A minibinder against a Selenomonas single-stranded DNA-binding protein

A surface that mixes exposed aromatic rings with charged and polar groups sets a binder two tasks: to cover the rings, and to give each polar group it buries a partner in place of water. The single-stranded DNA-binding protein from Selenomonas posed this problem for a 65-residue minibinder. All structures and binding effects described here were predicted by computer, and none was measured.

Target sequence: MNVVSLSGRVAQEIKLYKTSNDNHVITINLAVKSDYFKEGEEPKTEFIPVTVWGKLAENCAAHLVKGQLIEIEGRLQRRSYEKDGERCYVTDAIAEKVHFLSKPARKEEASDDKGSKKSKAKKSA

Starting binder sequence: GEYSPEEFFSQMSRDELIENLSIFESNFEYAFPNGDDPPSSENGPSKADLEEIRSTLRRLIKEKQ

This is the structural model for those sequences.
């Protein structure tokens, strides 16, 4: 049995991409804090890549923003690759479920002056 | 707003592309342990999806030298 449950915050903006076969995919960089905490030490944060496919990926891209707290359920995998002659090991997850643990944050790129204009003071033609 | 694999990956560094290639190679073997019959299109890649992504990554890795 290979089952994982991870809770953490979305560390980076989520970008949705779609294959030529209309399948959607995202990769979430999930910031997971350790539950273990000793006096005088900071909680450790691990960044776990999480791959999401299909309709779940579309739903995540539509609702998740950077900093959003989520829980994923899925499977772990471990792979390696070579970089500059050295073997690097990566632990990542494939999500089967995603739970939104807090309400989606408002989009902060928009200001309060959207749609408001001084057009009422525009020229009288 | 959605990207193609090329648009999404083209912004990555060579090292990031190499890491992603290994991740999607792993996803392929995991997704199809018993052949070409994926259990669902909802939460899983097709063989063609993974082939497209891997081909894009390999080409971009070569081009970013």

The binder laid three helices and adjoining loops across the target's strands. Each mutant was made from the best design so far, called the reference, and compared with it. The starting design was the initial reference.

The first mutant was F8A+S46Y. Binder F8, in helix 1, lay against target K15 and Y17, while loop residue S46 grazed target N21 and N23. The modelled interface held about level, and the reference stood. A8 still touched target Y17 but not K15, and Y46 remained marginal. The ring at position 8 seemed dispensable in this setting.

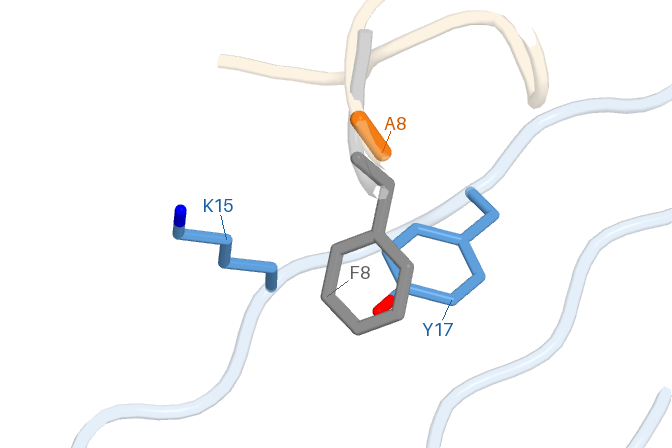
Binder edit F8A beside target K15 and Y17, with the old side chain gray, the new one orange and target residues blue. Here and below, any dashes link polar atoms that lie close in one sampled model; a bond that most other predictions lack is treated as absent in the text.

In Y30E+L50M, binder Y30 of helix 2 had rested on target R75, and L50 of helix 3 on target W53. The modelled interface deteriorated. M50 kept the tryptophan contact, but E30 found no steady partner, despite a charge complementary to arginine. Either the lost ring or the more flexible methionine could have been responsible.

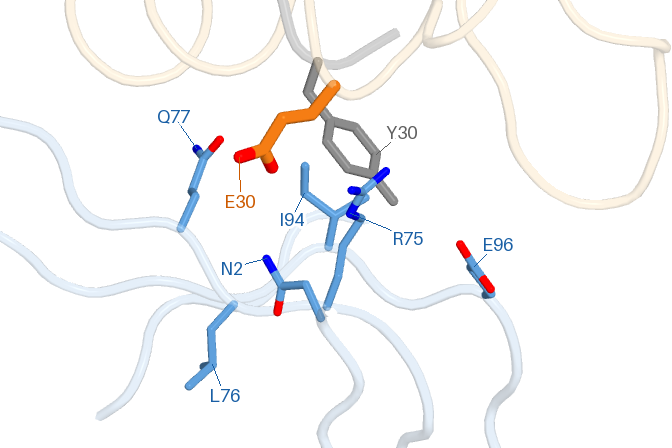
Binder edit Y30E near target R75, Q77, I94 and E96.

F24N+N43H replaced a helix 2 phenylalanine that covered target V25 and W53, and a loop asparagine at the fringe of target W53, L56 and E96. This pair made the modelled interface deteriorate. Binder H43 met target E96 and hydrogen-bonded to its backbone, but N24 made no lasting contact. The loss of nonpolar burial probably outweighed the new bond.

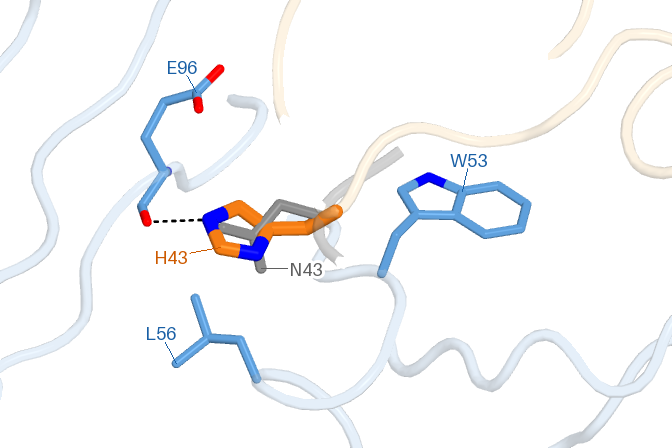
Binder edit N43H with target W53, L56 and E96.

Next came N27Q+D49H. Binder N27, in helix 2, touched target I94; D49, in helix 3, lay against target W53 and hydrogen-bonded to T19, N21 and N23. The modelled interface deteriorated sharply, and the binder could not be placed with confidence. A histidine probably could not reproduce the carboxylate's compact network of bonds, although the longer glutamine may have contributed.

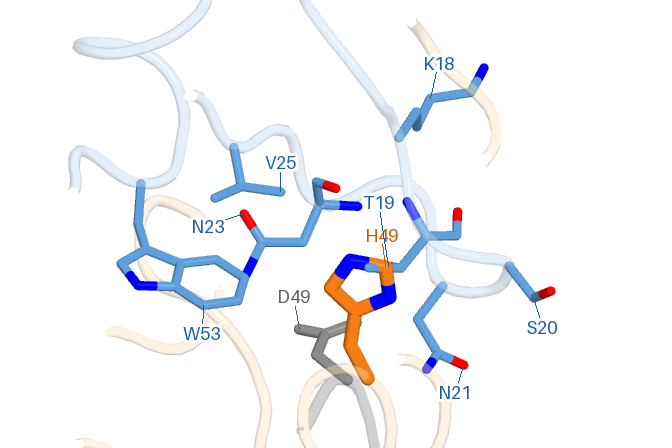
Binder edit D49H, laid onto the reference pose, among target T19, N21, N23 and W53.

D15M+S22T altered helix 2, where D15 touched target K83 close to the like charge of D84, and S22 touched target Y81. The result was a deterioration of the modelled interface. Binder T22 added a contact with target V90, but M15 had no steady partner and binder E19 left target Y81. Any relief of charge repulsion apparently failed to repay the lost packing.

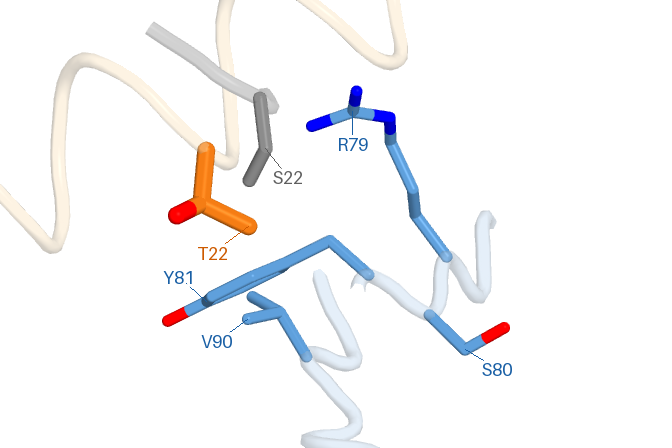
Binder edit S22T beside target R79, S80, Y81 and V90.

E19A+F24E also lay in helix 2, at residues that met target Y81 and the target's V25 and W53, respectively. The modelled interface deteriorated greatly. No reliable binding arrangement emerged. Putting a carboxylate where a ring had covered nonpolar surface was a plausible cost, inseparable here from that of shortening binder E19.

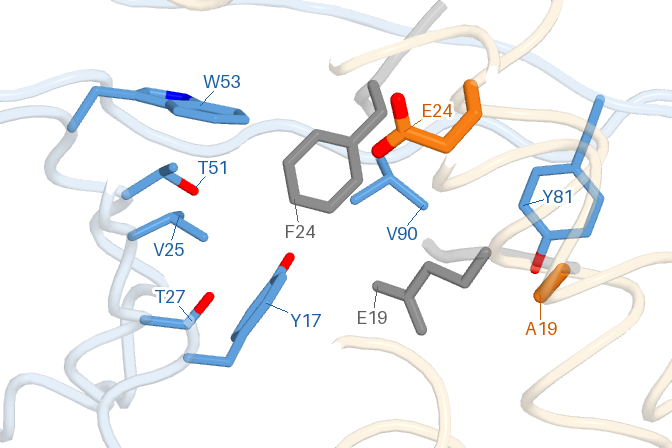
Binder edits E19A+F24E with target V25, T51, W53, Y81 and V90.

Y3Q+P45Y changed two loops. Binder Y3 leaned on target K15 and Y17 and paired its backbone with L16 and K18, while binder P45 sat on target W53. A large deterioration of the modelled interface followed, leaving the binder's position uncertain. Glutamine may have covered its site poorly, or tyrosine may have been too bulky to replace the compact proline.

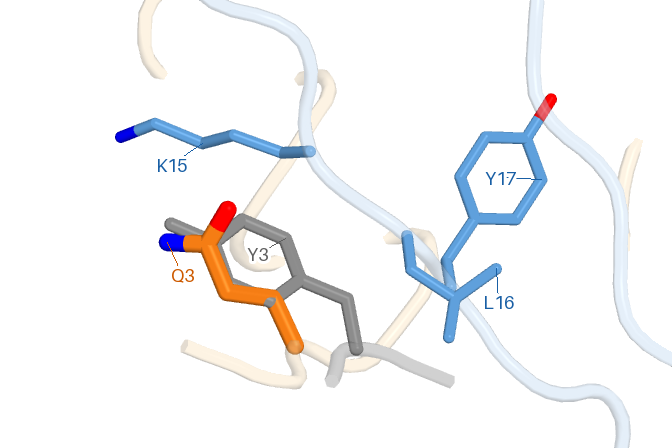
Binder edit Y3Q next to target K15, L16 and Y17.

In P5R+A48M, the helix 1 proline had touched target T19, and the helix 3 alanine had only brushed target N21. The modelled interface deteriorated severely, with no dependable placement from which to read contacts. One possible cause was the arrival of a long, positive side chain near target K18.

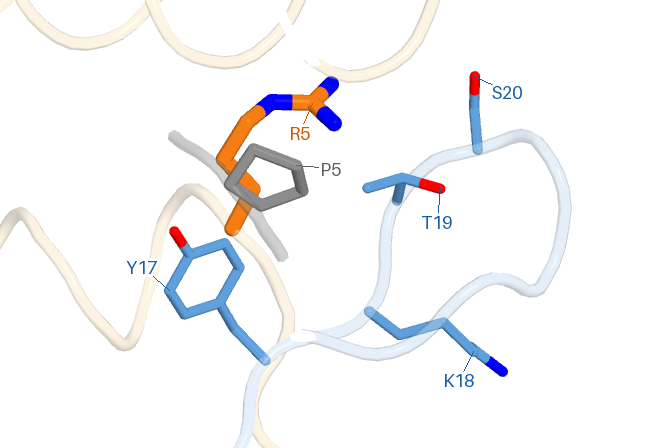
Binder edit P5R alongside target Y17, K18, T19 and S20.

P5K+F8M edited the helix 1 residues lying on target T19 and on target K15 and Y17. Here the modelled interface deteriorated, and the binding geometry was uncertain. Lysine echoed arginine, suggesting that positive charge suited binder position 5 poorly, though neither edit was tested alone.

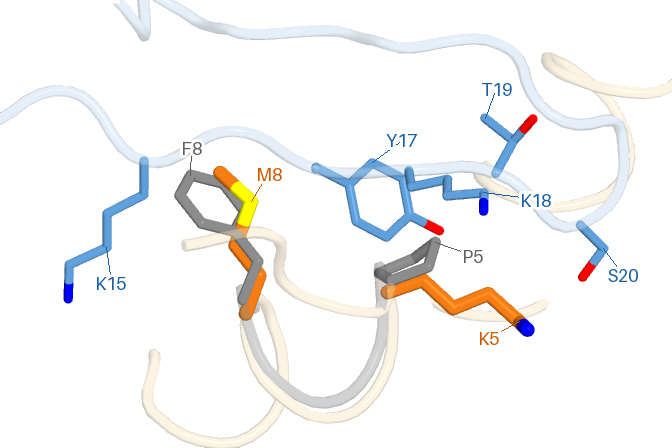
Binder edits P5K+F8M with target K15, Y17, K18 and T19.

S26N+P45V exchanged a helix 2 serine that skimmed target Q77 and R79, and the loop proline on target W53. The modelled interface deteriorated markedly, and no convincing complex was predicted. Since valine is also small and nonpolar, proline may have mattered for shaping the loop. Alternatively, asparagine may have crowded binder position 26.

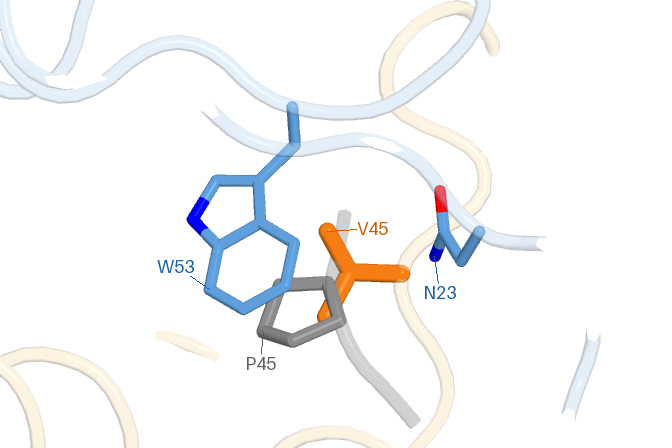
Binder edit P45V near target N23 and W53.

Y3I+I18V trimmed the loop tyrosine on target K15 and Y17 and a helix 2 isoleucine on target Y81. The modelled interface was essentially unchanged, so the starting design remained the reference. Binder I3 kept target Y17 and the backbone bond to K18, though not K15 or L16, and binder V18 still reached target Y81. Smaller nonpolar side chains appeared adequate at both sites.

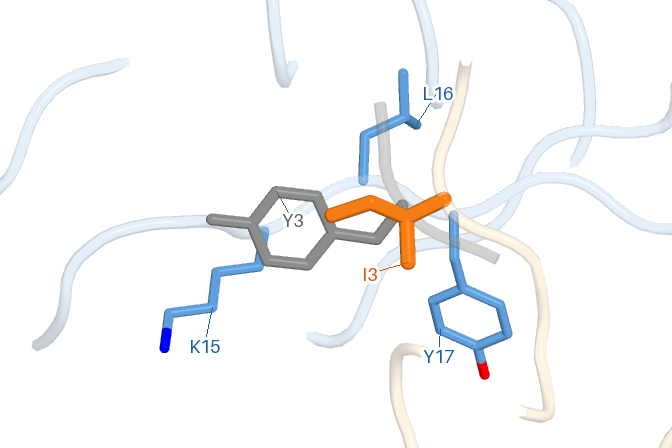
Binder edit Y3I beside target K15, L16 and Y17.

Y3R+E52D changed the same tyrosine along with a helix 3 glutamate that touched target T19 and hydrogen-bonded to the side chain and backbone of S20. The modelled interface deteriorated steeply, and the mutant had no trustworthy orientation. Arginine may have been repelled by target K15, and the shorter aspartate may have fallen short of target S20.

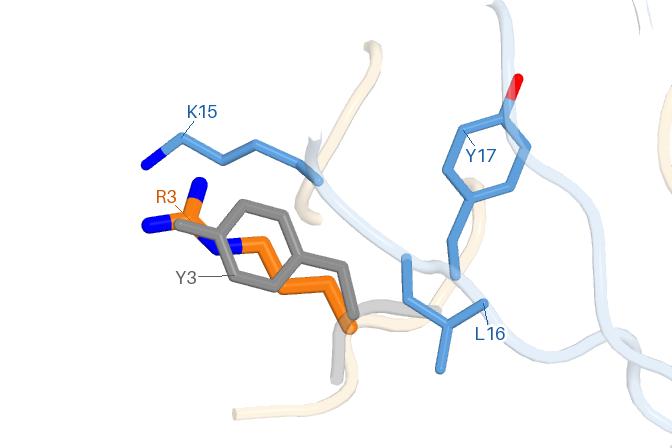
Binder edit Y3R with target K15, L16 and Y17.

F8Y+G44E added a hydroxyl to the ring on target K15 and Y17, and a side chain to a loop glycine whose backbone bonded to target N23. The modelled interface improved, and this mutant became the reference. Both positions kept their contacts, and binder E44 formed a salt bridge with target R75, despite the nearby negative charge of target E96. That bridge was a plausible source of the gain, but the tyrosine could have shared in it.

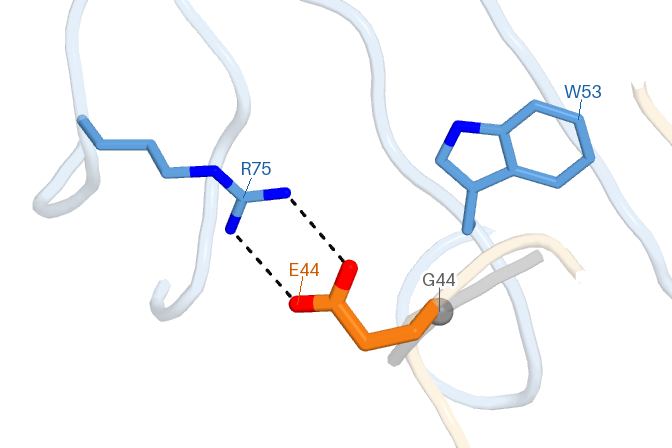
Binder edit G44E near target W53 and R75.

Y8V+L50M replaced the newly installed tyrosine, on target K15 and Y17, and the leucine on target W53. The modelled interface deteriorated heavily. Binder V8 retained only target Y17, while M50 stayed on target W53. Binder Y3 and P5 lost hold of target Y17, and binder Q11 lost a hydrogen bond to target K15, suggesting a loosened N-terminal segment. Yet alanine had been tolerated at position 8, so ring loss alone was an incomplete explanation; L50M, now present in two setbacks, was also suspect.

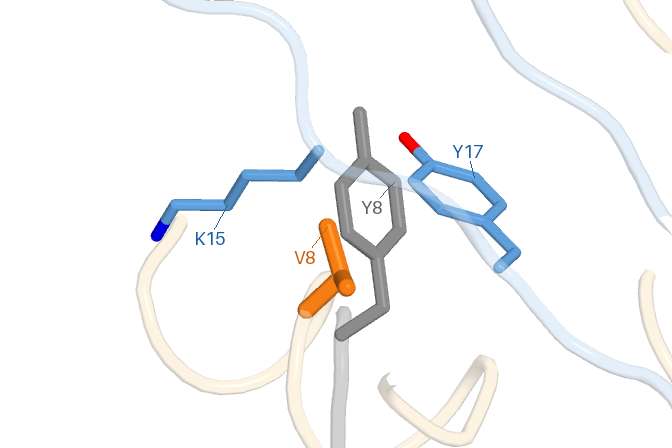
Binder edit Y8V next to target K15 and Y17.

In P5V+S26G, the proline of the current reference touched target Y17 and T19, and the serine hydrogen-bonded to target Q77. The pair improved the modelled interface and was carried forward. Binder V5 kept the packing and gained a backbone hydrogen bond with target K18, plausibly because valine has the amide hydrogen that proline lacks. G26 gave up the serine's bond, and binder E19 and S22 lost bonds to target R79. In exchange, binder I23 reached target P49 and V90, perhaps because helix 2 settled differently.

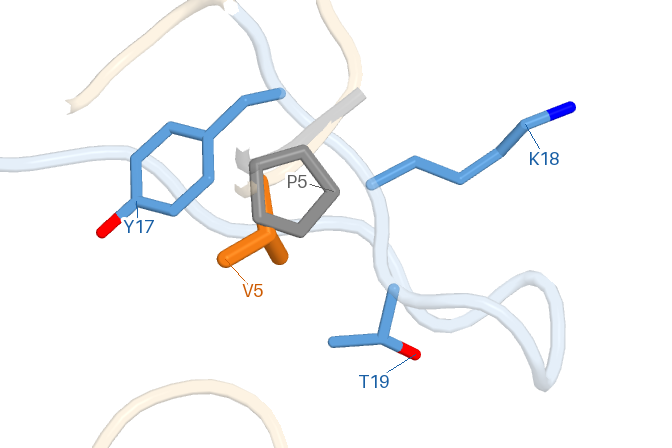
Binder edit P5V alongside target Y17, K18 and T19.

Y3F+F24G removed the hydroxyl from the ring on target K15 and Y17, and the whole side chain that now covered target T51 and W53. The deterioration of the modelled interface was large. Binder F3 preserved the tyrosine's contacts, whereas G24 held nothing steadily, and its neighbours S22 and I23 slipped from target Y81 and P49. This pointed to position 24, in line with its earlier replacements.

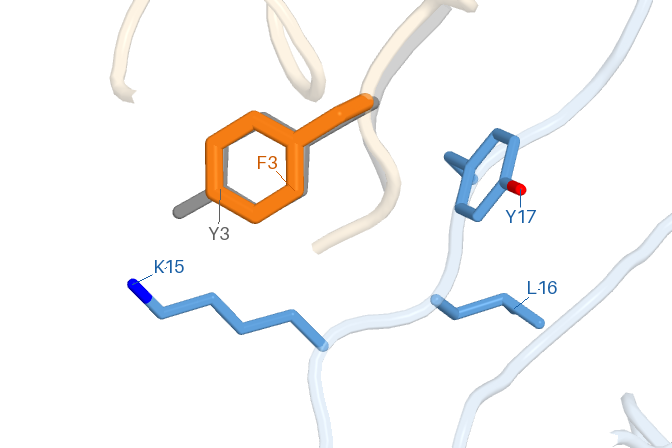
Binder edit Y3F beside target K15, L16 and Y17.

E2Y+A31F introduced two rings. Binder E2, in the opening loop, had touched target L16, formed a salt bridge with K18 and hydrogen-bonded to H24; binder A31, in helix 2, had no steady partner. The modelled interface improved, making this mutant the reference. Y2 traded the polar bonds for packing against target L16 and H24, and F31 reached target W53 and I94. Nearby, binder N27 gained a hydrogen bond to target W53, and binder Y30 met target I94. Broader nonpolar burial probably helped, though neither edit could be credited alone.

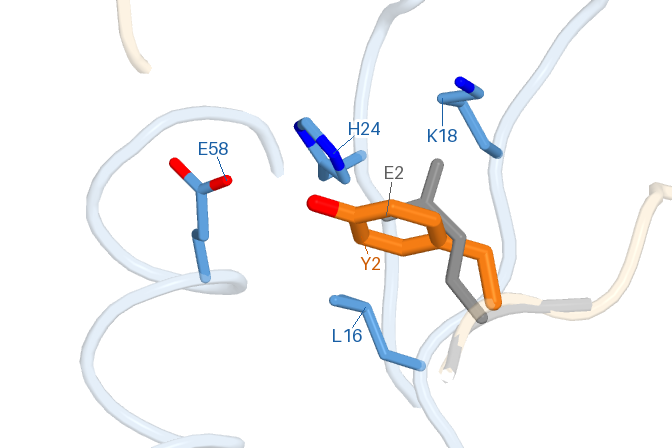
Binder edit E2Y among target L16, K18, H24 and E58.

That last mutant was the best design overall. It carried E2Y+P5V+F8Y+S26G+A31F+G44E, and its modelled interface was confidently predicted and greatly improved over the start.

Final binder sequence: GYYSVEEYFSQMSRDELIENLSIFEGNFEYFFPNGDDPPSSENEPSKADLEEIRSTLRRLIKEKQ

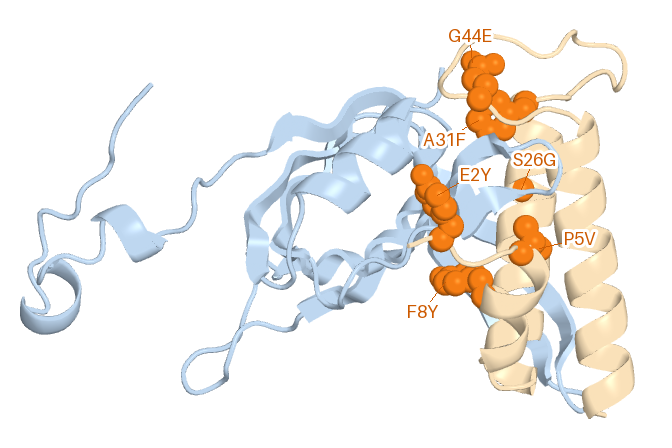
The whole final complex, with the target pale blue, the binder pale orange and side chains that differ from the start as orange spheres.

The predictions favored a binder that surrounded target W53 with nonpolar side chains, here F24, F31, P45, L50 and I53, and offered it a hydrogen bond from N27. Beside this cluster, they favored the carboxylates of binder D49 and E52 as partners for target T19, S20, N21 and N23. Along target K15 to T19, they favored aromatic or aliphatic residues at binder positions 2, 3, 5, 8 and 9, with a backbone free to pair with target K18. Binder I18, E19, S22 and I23 covered the patch around target Y81 and V90, while Y30 lay on target R75. Acidic binder D15 and E29 paired with target K83 and R79, although the salt bridge from binder E44 did not persist in the final model.

Because edits came in pairs, the warnings remained inferences. The predictions disfavored mutants that removed the ring at binder position 24, placed positive charge at 3 or 5, or replaced P45 or L50, and on thinner evidence those that disturbed D15, Y30, D49 or E52. They favored keeping the tryptophan cluster and its neighbouring hydrogen bonds intact while extending nonpolar cover and backbone pairing around them.